User: A tryptophan sits on a strand of this target, the bacterial ribonuclease P protein component, amid lysines and arginines. How do substitutions fare in a nanobody modelled against that site?

Target: MPISSTSLAISDCKIGEVNYKSRNTRGTRCNNFEIRACKVKPLRHHPDKLTRKSEFQRGYKQGRKYWDRYFVIYVCVNHTSTTRLGITMSKKVGGSVQRNRVRRLVRESYRNLKPKLRTGLDVIVIGRRVATSLKLQDAQSALFHLFRRAKIVT

Starting nanobody: QVKLQESGGGLVQPGESLTLSCAVSVRGATPFDMGWYRQAPGKQREMVASIDDFLDADYLDSVKGRFTVSRDNTKNTVKLQMNSLKPEDTAIYYCNAEIVTRYGQGDYWGQGTQVTVSS

Model: The structures are predictions, and every verdict on binding is computed from them rather than measured. Numbering is sequential along each chain, not by an antibody scheme. Each candidate is compared with the parent, the best design so far.

User: What happens with D33W in CDR1 and V100W in CDR3?

Model: The pair underperforms badly in silico. In the parent, Asp33 forms salt bridges with the target's Arg128 and Arg129, while Val100 rests against its Tyr74 and Ile126. The candidate has no reliable pose, so lost charge and added bulk are both only suspects.

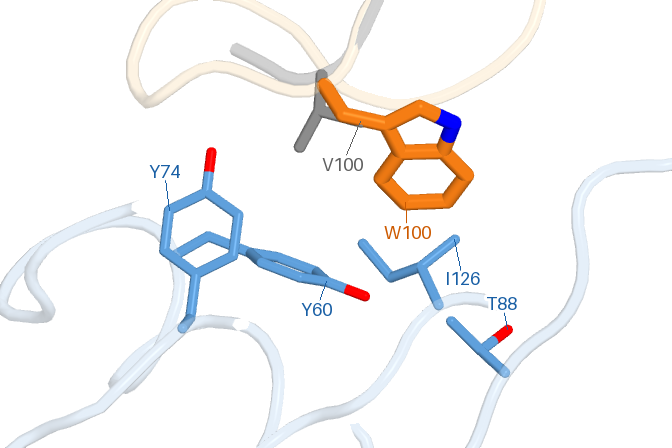
V100W near Tyr60, Tyr74 and Ile126, with the old side chain gray, the new orange and target residues blue. These views use one predicted model apiece and draw its polar contacts as dashes; the description keeps to bonds found in a majority of the models.

User: And F32V in CDR1 with R102F in CDR3?

Model: They are predicted to destabilize the complex greatly. Valine keeps Phe32's contacts with the target's Trp67 and Arg128 but loses Val72. Position 102 only grazes the target either way. Neither substitution can be singled out.

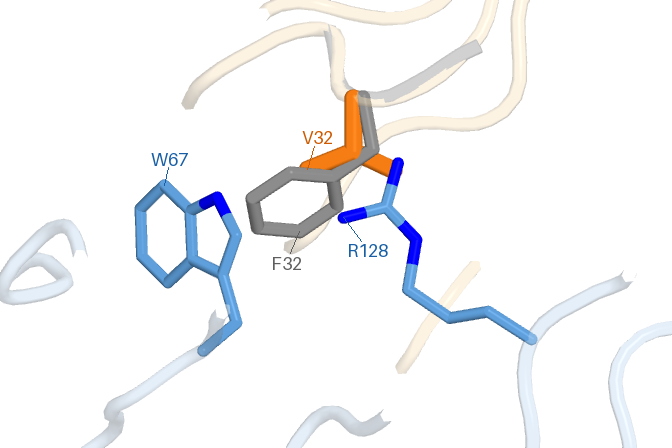
F32V beside Trp67 and Arg128, with the old binder overlaid on the new pose.

User: What about D53F in CDR2 with R102W?

Model: This candidate underperforms severely in silico. Asp53 hydrogen-bonds to the target's Trp67 and pairs with Arg128. Phenylalanine cannot supply that charge, which may matter, but Arg102 changes too and no dependable pose emerges.

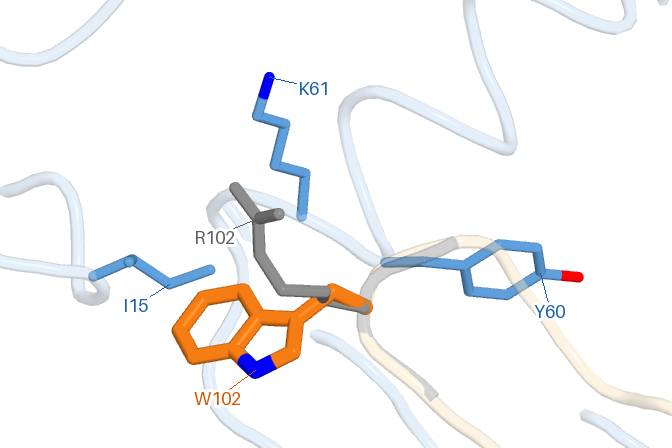
R102W near Ile15, Tyr60 and Lys61.

User: How does F54Y in CDR2 fare?

Model: It is essentially neutral in silico, so the parent stays. Phe54 lies against the target's Asp68 and Arg69. Tyrosine keeps only Arg69, and the binder's Asp53 loses its bond to Trp67, at no evident cost.

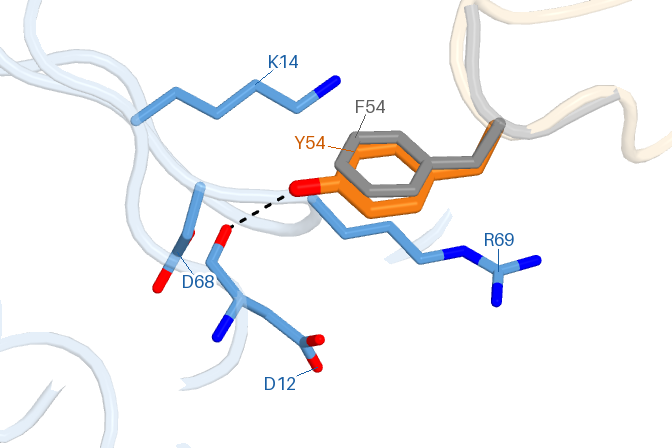
F54Y near Asp68 and Arg69, with the old binder overlaid on the new pose.

User: And D53I with F54Q?

Model: Strong destabilization is predicted. The pair removes both the carboxylate facing the target's Arg128 and the ring against its Asp68 and Arg69. With no trustworthy pose, their effects cannot be separated.

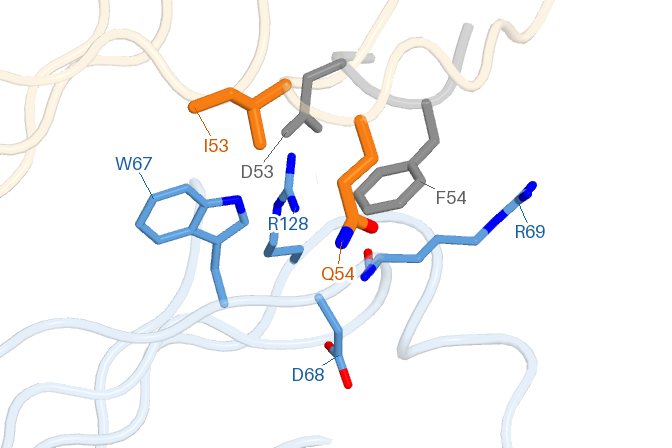
D53I and F54Q near Trp67, Asp68, Arg69 and Arg128.

User: What does F32L do?

Model: It outperforms the parent in silico and replaces it. Leucine retains contact with the target's Trp67 and Arg128, though not Val72 in this model. The binder's Asp107 gains a salt bridge to Lys92, while Val100 loses a backbone hydrogen bond to Lys65. A smaller hydrophobic side chain may let the loops settle better.

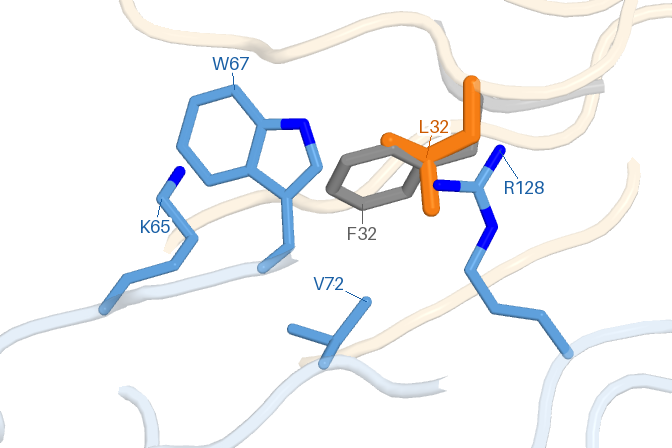
F32L among Lys65, Trp67, Val72 and Arg128.

User: What about S50W in CDR2?

Model: Predicted stability hardly changes, and it is not kept. Serine only brushes the target's Arg129, whereas tryptophan leans on Lys92 and the pose shifts. The binder's Glu98 gains a salt bridge to Lys92 as Asp33 loses one to Arg129, perhaps an even trade.

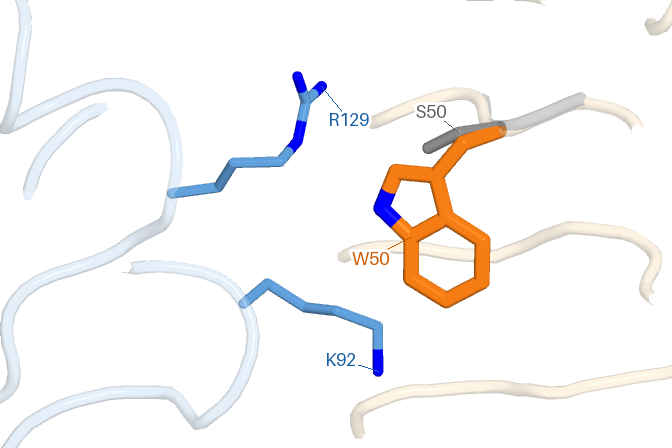
S50W near Lys92 and Arg129.

User: And D53E with E98I in CDR3?

Model: Together they underperform by a wide margin in silico. Glu53 still pairs with the target's Arg128 but lacks the bond to Trp67. Ile98 gives up glutamate's hydrogen bond to Ser90 and touches Lys92 instead. Losing an acid near that lysine could hurt, though neither substitution is isolated.

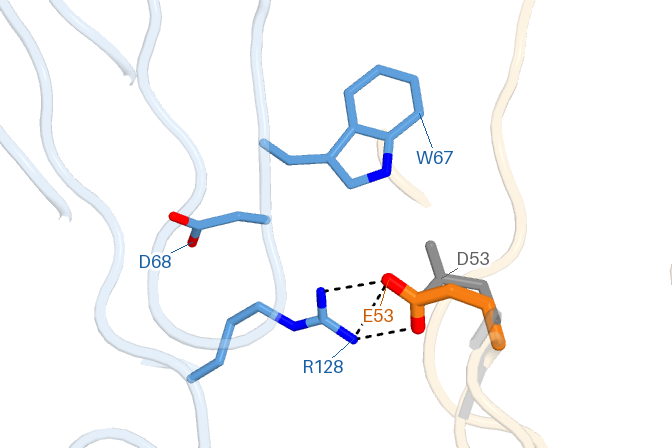
D53E near Trp67, Asp68 and Arg128.

User: How about Y103R and G104Q in CDR3?

Model: The pair is predicted to destabilize the complex. Tyr103's backbone bond to the target's Gln57 disappears, and Gly104's slight contact with Tyr60 and Tyr74 gives way to nothing steady. Arginine may suit this positive surface poorly, or the loop may need glycine's flexibility.

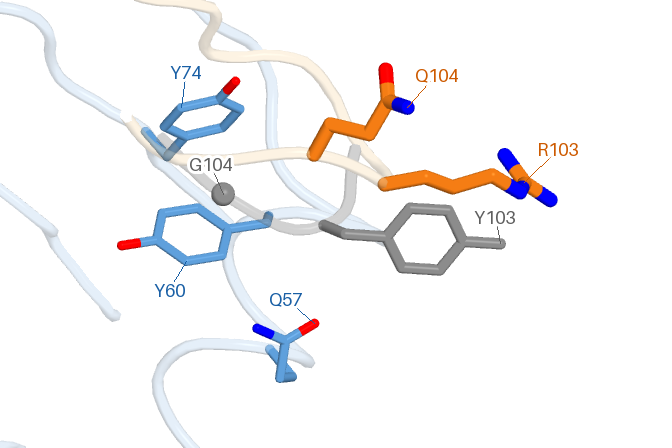
Y103R and G104Q near Gln57, Tyr60 and Tyr74.

User: What comes of F54L with D58Y, both in CDR2?

Model: This candidate underperforms in silico. Leu54 keeps the target's Arg69 but loses Asp68, and Tyr58 merely lies against Arg129, where aspartate forms a salt bridge. The binder's Asp107 also loses its bridge to Lys92. Weaker charge pairing is a plausible cause.

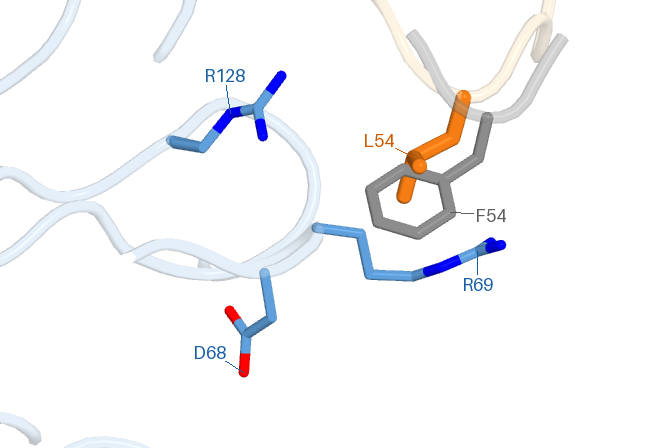
F54L near Asp68, Arg69 and Arg128.

User: And D56N in the same loop?

Model: It matches the parent in silico and is not adopted. Asparagine stays against the target's Arg69 without aspartate's salt bridge, suggesting that this charge pair contributes little.

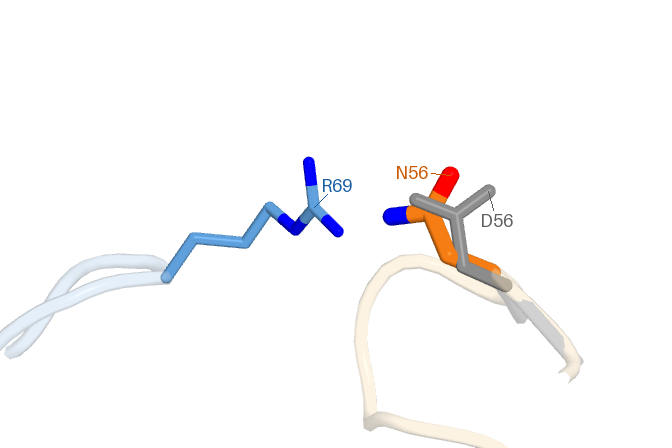
D56N beside Arg69.

User: What does Q105L in CDR3 do?

Model: It is predicted to stabilize the complex, and joins F32L in the parent. Glutamine touches the target's Ser90 and Ile126, leucine only Ser90 here, so the contacts do not explain the gain. A nonpolar side chain may simply be cheaper to shield from water.

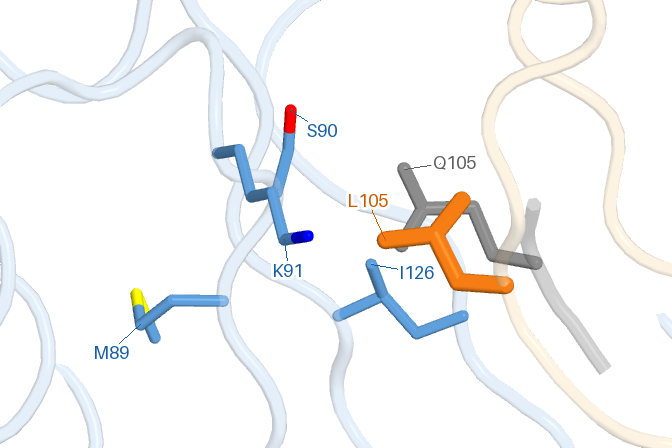
Q105L near Met89, Ser90, Lys91 and Ile126.

User: How does V100S compare?

Model: The two are about level in silico, so valine stays. Serine trades nonpolar contact with the target's Tyr60, Tyr74 and Ile126 for hydrogen bonds to Lys65, which apparently compensate.

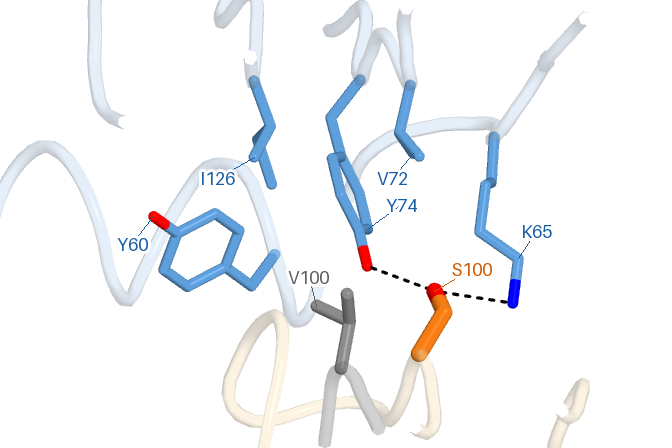
V100S among Tyr60, Lys65, Tyr74 and Ile126.

User: And L32Y with E98L?

Model: The prediction is a large destabilization. Tyr32 keeps leucine's contacts in this parent, the target's Val72 and Arg128, and adds Trp67 and hydrogen bonds to Lys65 and Arg128. Leu98 forfeits the bond to Ser90. Both candidates that replace Glu98 fare very poorly, which points to that position without proving it.

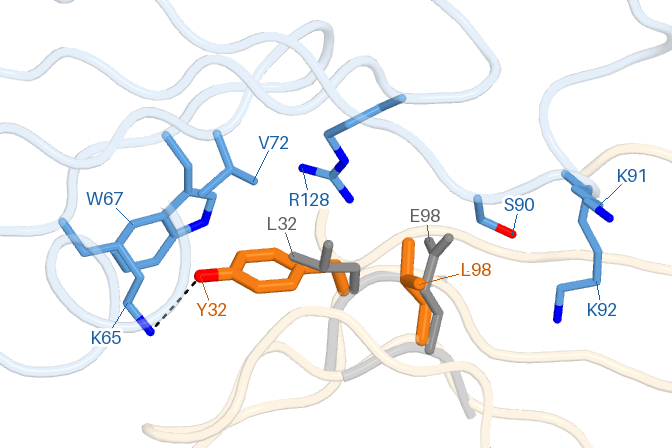
L32Y and E98L near Lys65, Trp67, Ser90, Lys92 and Arg128.

User: What about L32E?

Model: It underperforms in silico. Glutamate gains a salt bridge to the target's Lys65 but leaves Val72, and the neighbouring Asp33 loses its bridge to Arg128. Even on a positive target, this spot seems to prefer a hydrophobic side chain.

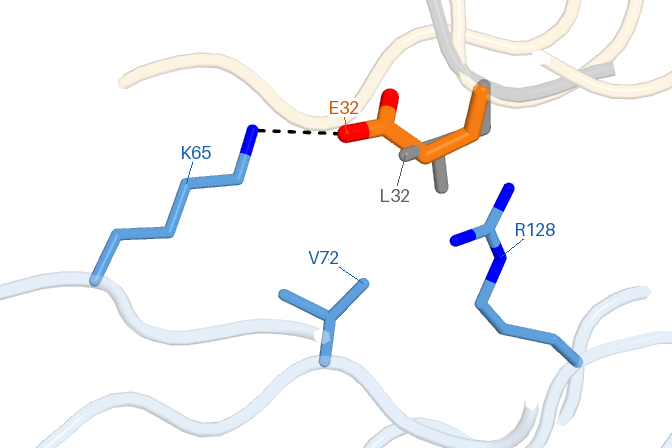
L32E near Lys65, Val72 and Arg128.

User: And R102Q?

Model: Predicted stability is about unchanged, and arginine remains. Contact with the target's Lys61 becomes a hydrogen bond between backbones, which needs no particular side chain.

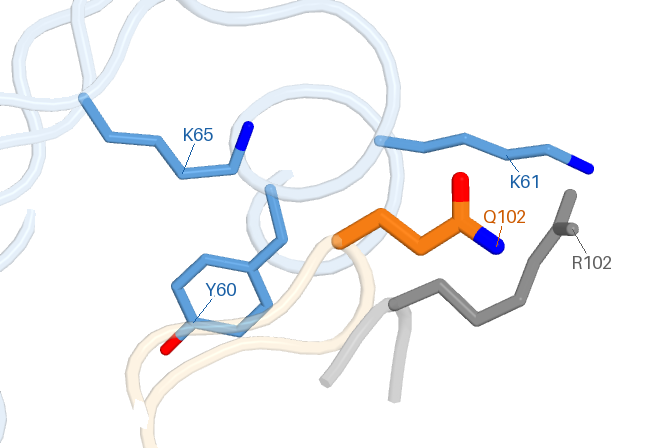
R102Q near Tyr60, Lys61 and Lys65.

User: What happens with L32M and L105Q?

Model: They are predicted to destabilize the complex, although Met32 adds contact with the target's Trp67 and Gln105 regains Ile126. Undoing the favorable Q105L could account for this, leaving methionine's effect unknown.

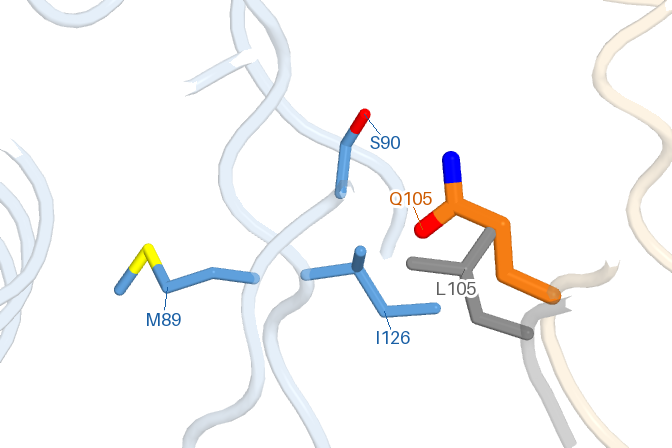
L105Q near Met89, Ser90 and Ile126.

User: How about F54Y with D58E?

Model: The combination outperforms the parent in silico and is carried forward. Tyr54 keeps the target's Asp68 and Arg69, and Glu58 preserves the bridge to Arg129. The binder's framework Tyr37 gains a hydrogen bond to Lys92, while Asp53 loses its bond to Trp67. F54Y alone is neutral in an earlier parent, so glutamate's longer reach may help, but D58E is never tried alone.

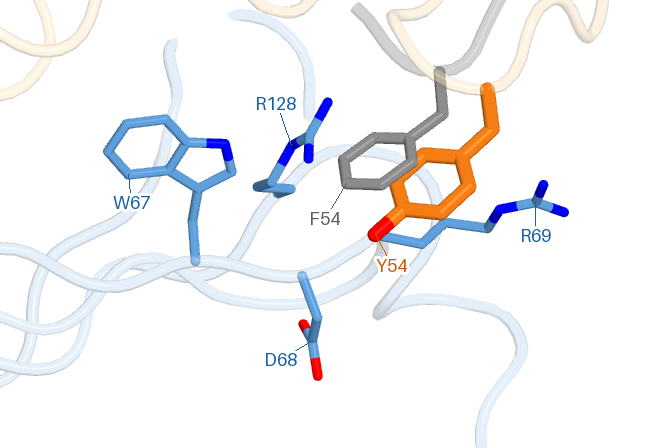
F54Y near Trp67, Asp68, Arg69 and Arg128.

User: Which design is best overall?

Model: The one carrying F32L, F54Y, D58E and Q105L. It far outperforms the starting nanobody in silico, with a confidently predicted interface.

Final nanobody: QVKLQESGGGLVQPGESLTLSCAVSVRGATPLDMGWYRQAPGKQREMVASIDDYLDAEYLDSVKGRFTVSRDNTKNTVKLQMNSLKPEDTAIYYCNAEIVTRYGLGDYWGQGTQVTVSS

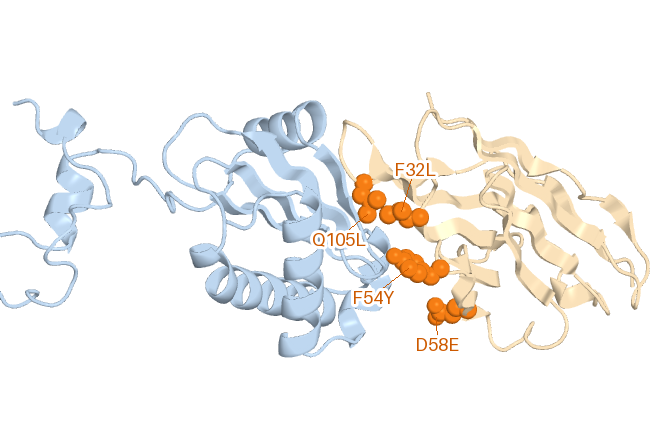
The whole final complex, with the target pale blue, the binder pale orange and side chains that differ from the start as orange spheres.

User: So what does this target want from a binder?

Model: The predictions favor acids facing its positive residues: the binder's Asp33, Asp53 and Glu58 at the target's Arg128 and Arg129, and Asp107 at Lys92, with Glu98 bonding to Ser90. Evidence for these comes mainly from contacts and paired substitutions. They also favor leucine at binder position 32, against Trp67 and Arg128, and at 105, beside Ser90 and Ile126. An aromatic ring at 54 covers Asp68 and Arg69.

Binder positions 50, 56, 100 and 102 each tolerate a substitution without predicted gain. The predictions disfavor glutamate at 32 and, less certainly, hydrophobic replacements for the acids at 33, 53, 58 and 98, or changing Tyr103 and Gly104 together. Extra contacts alone do not make a better modelled complex.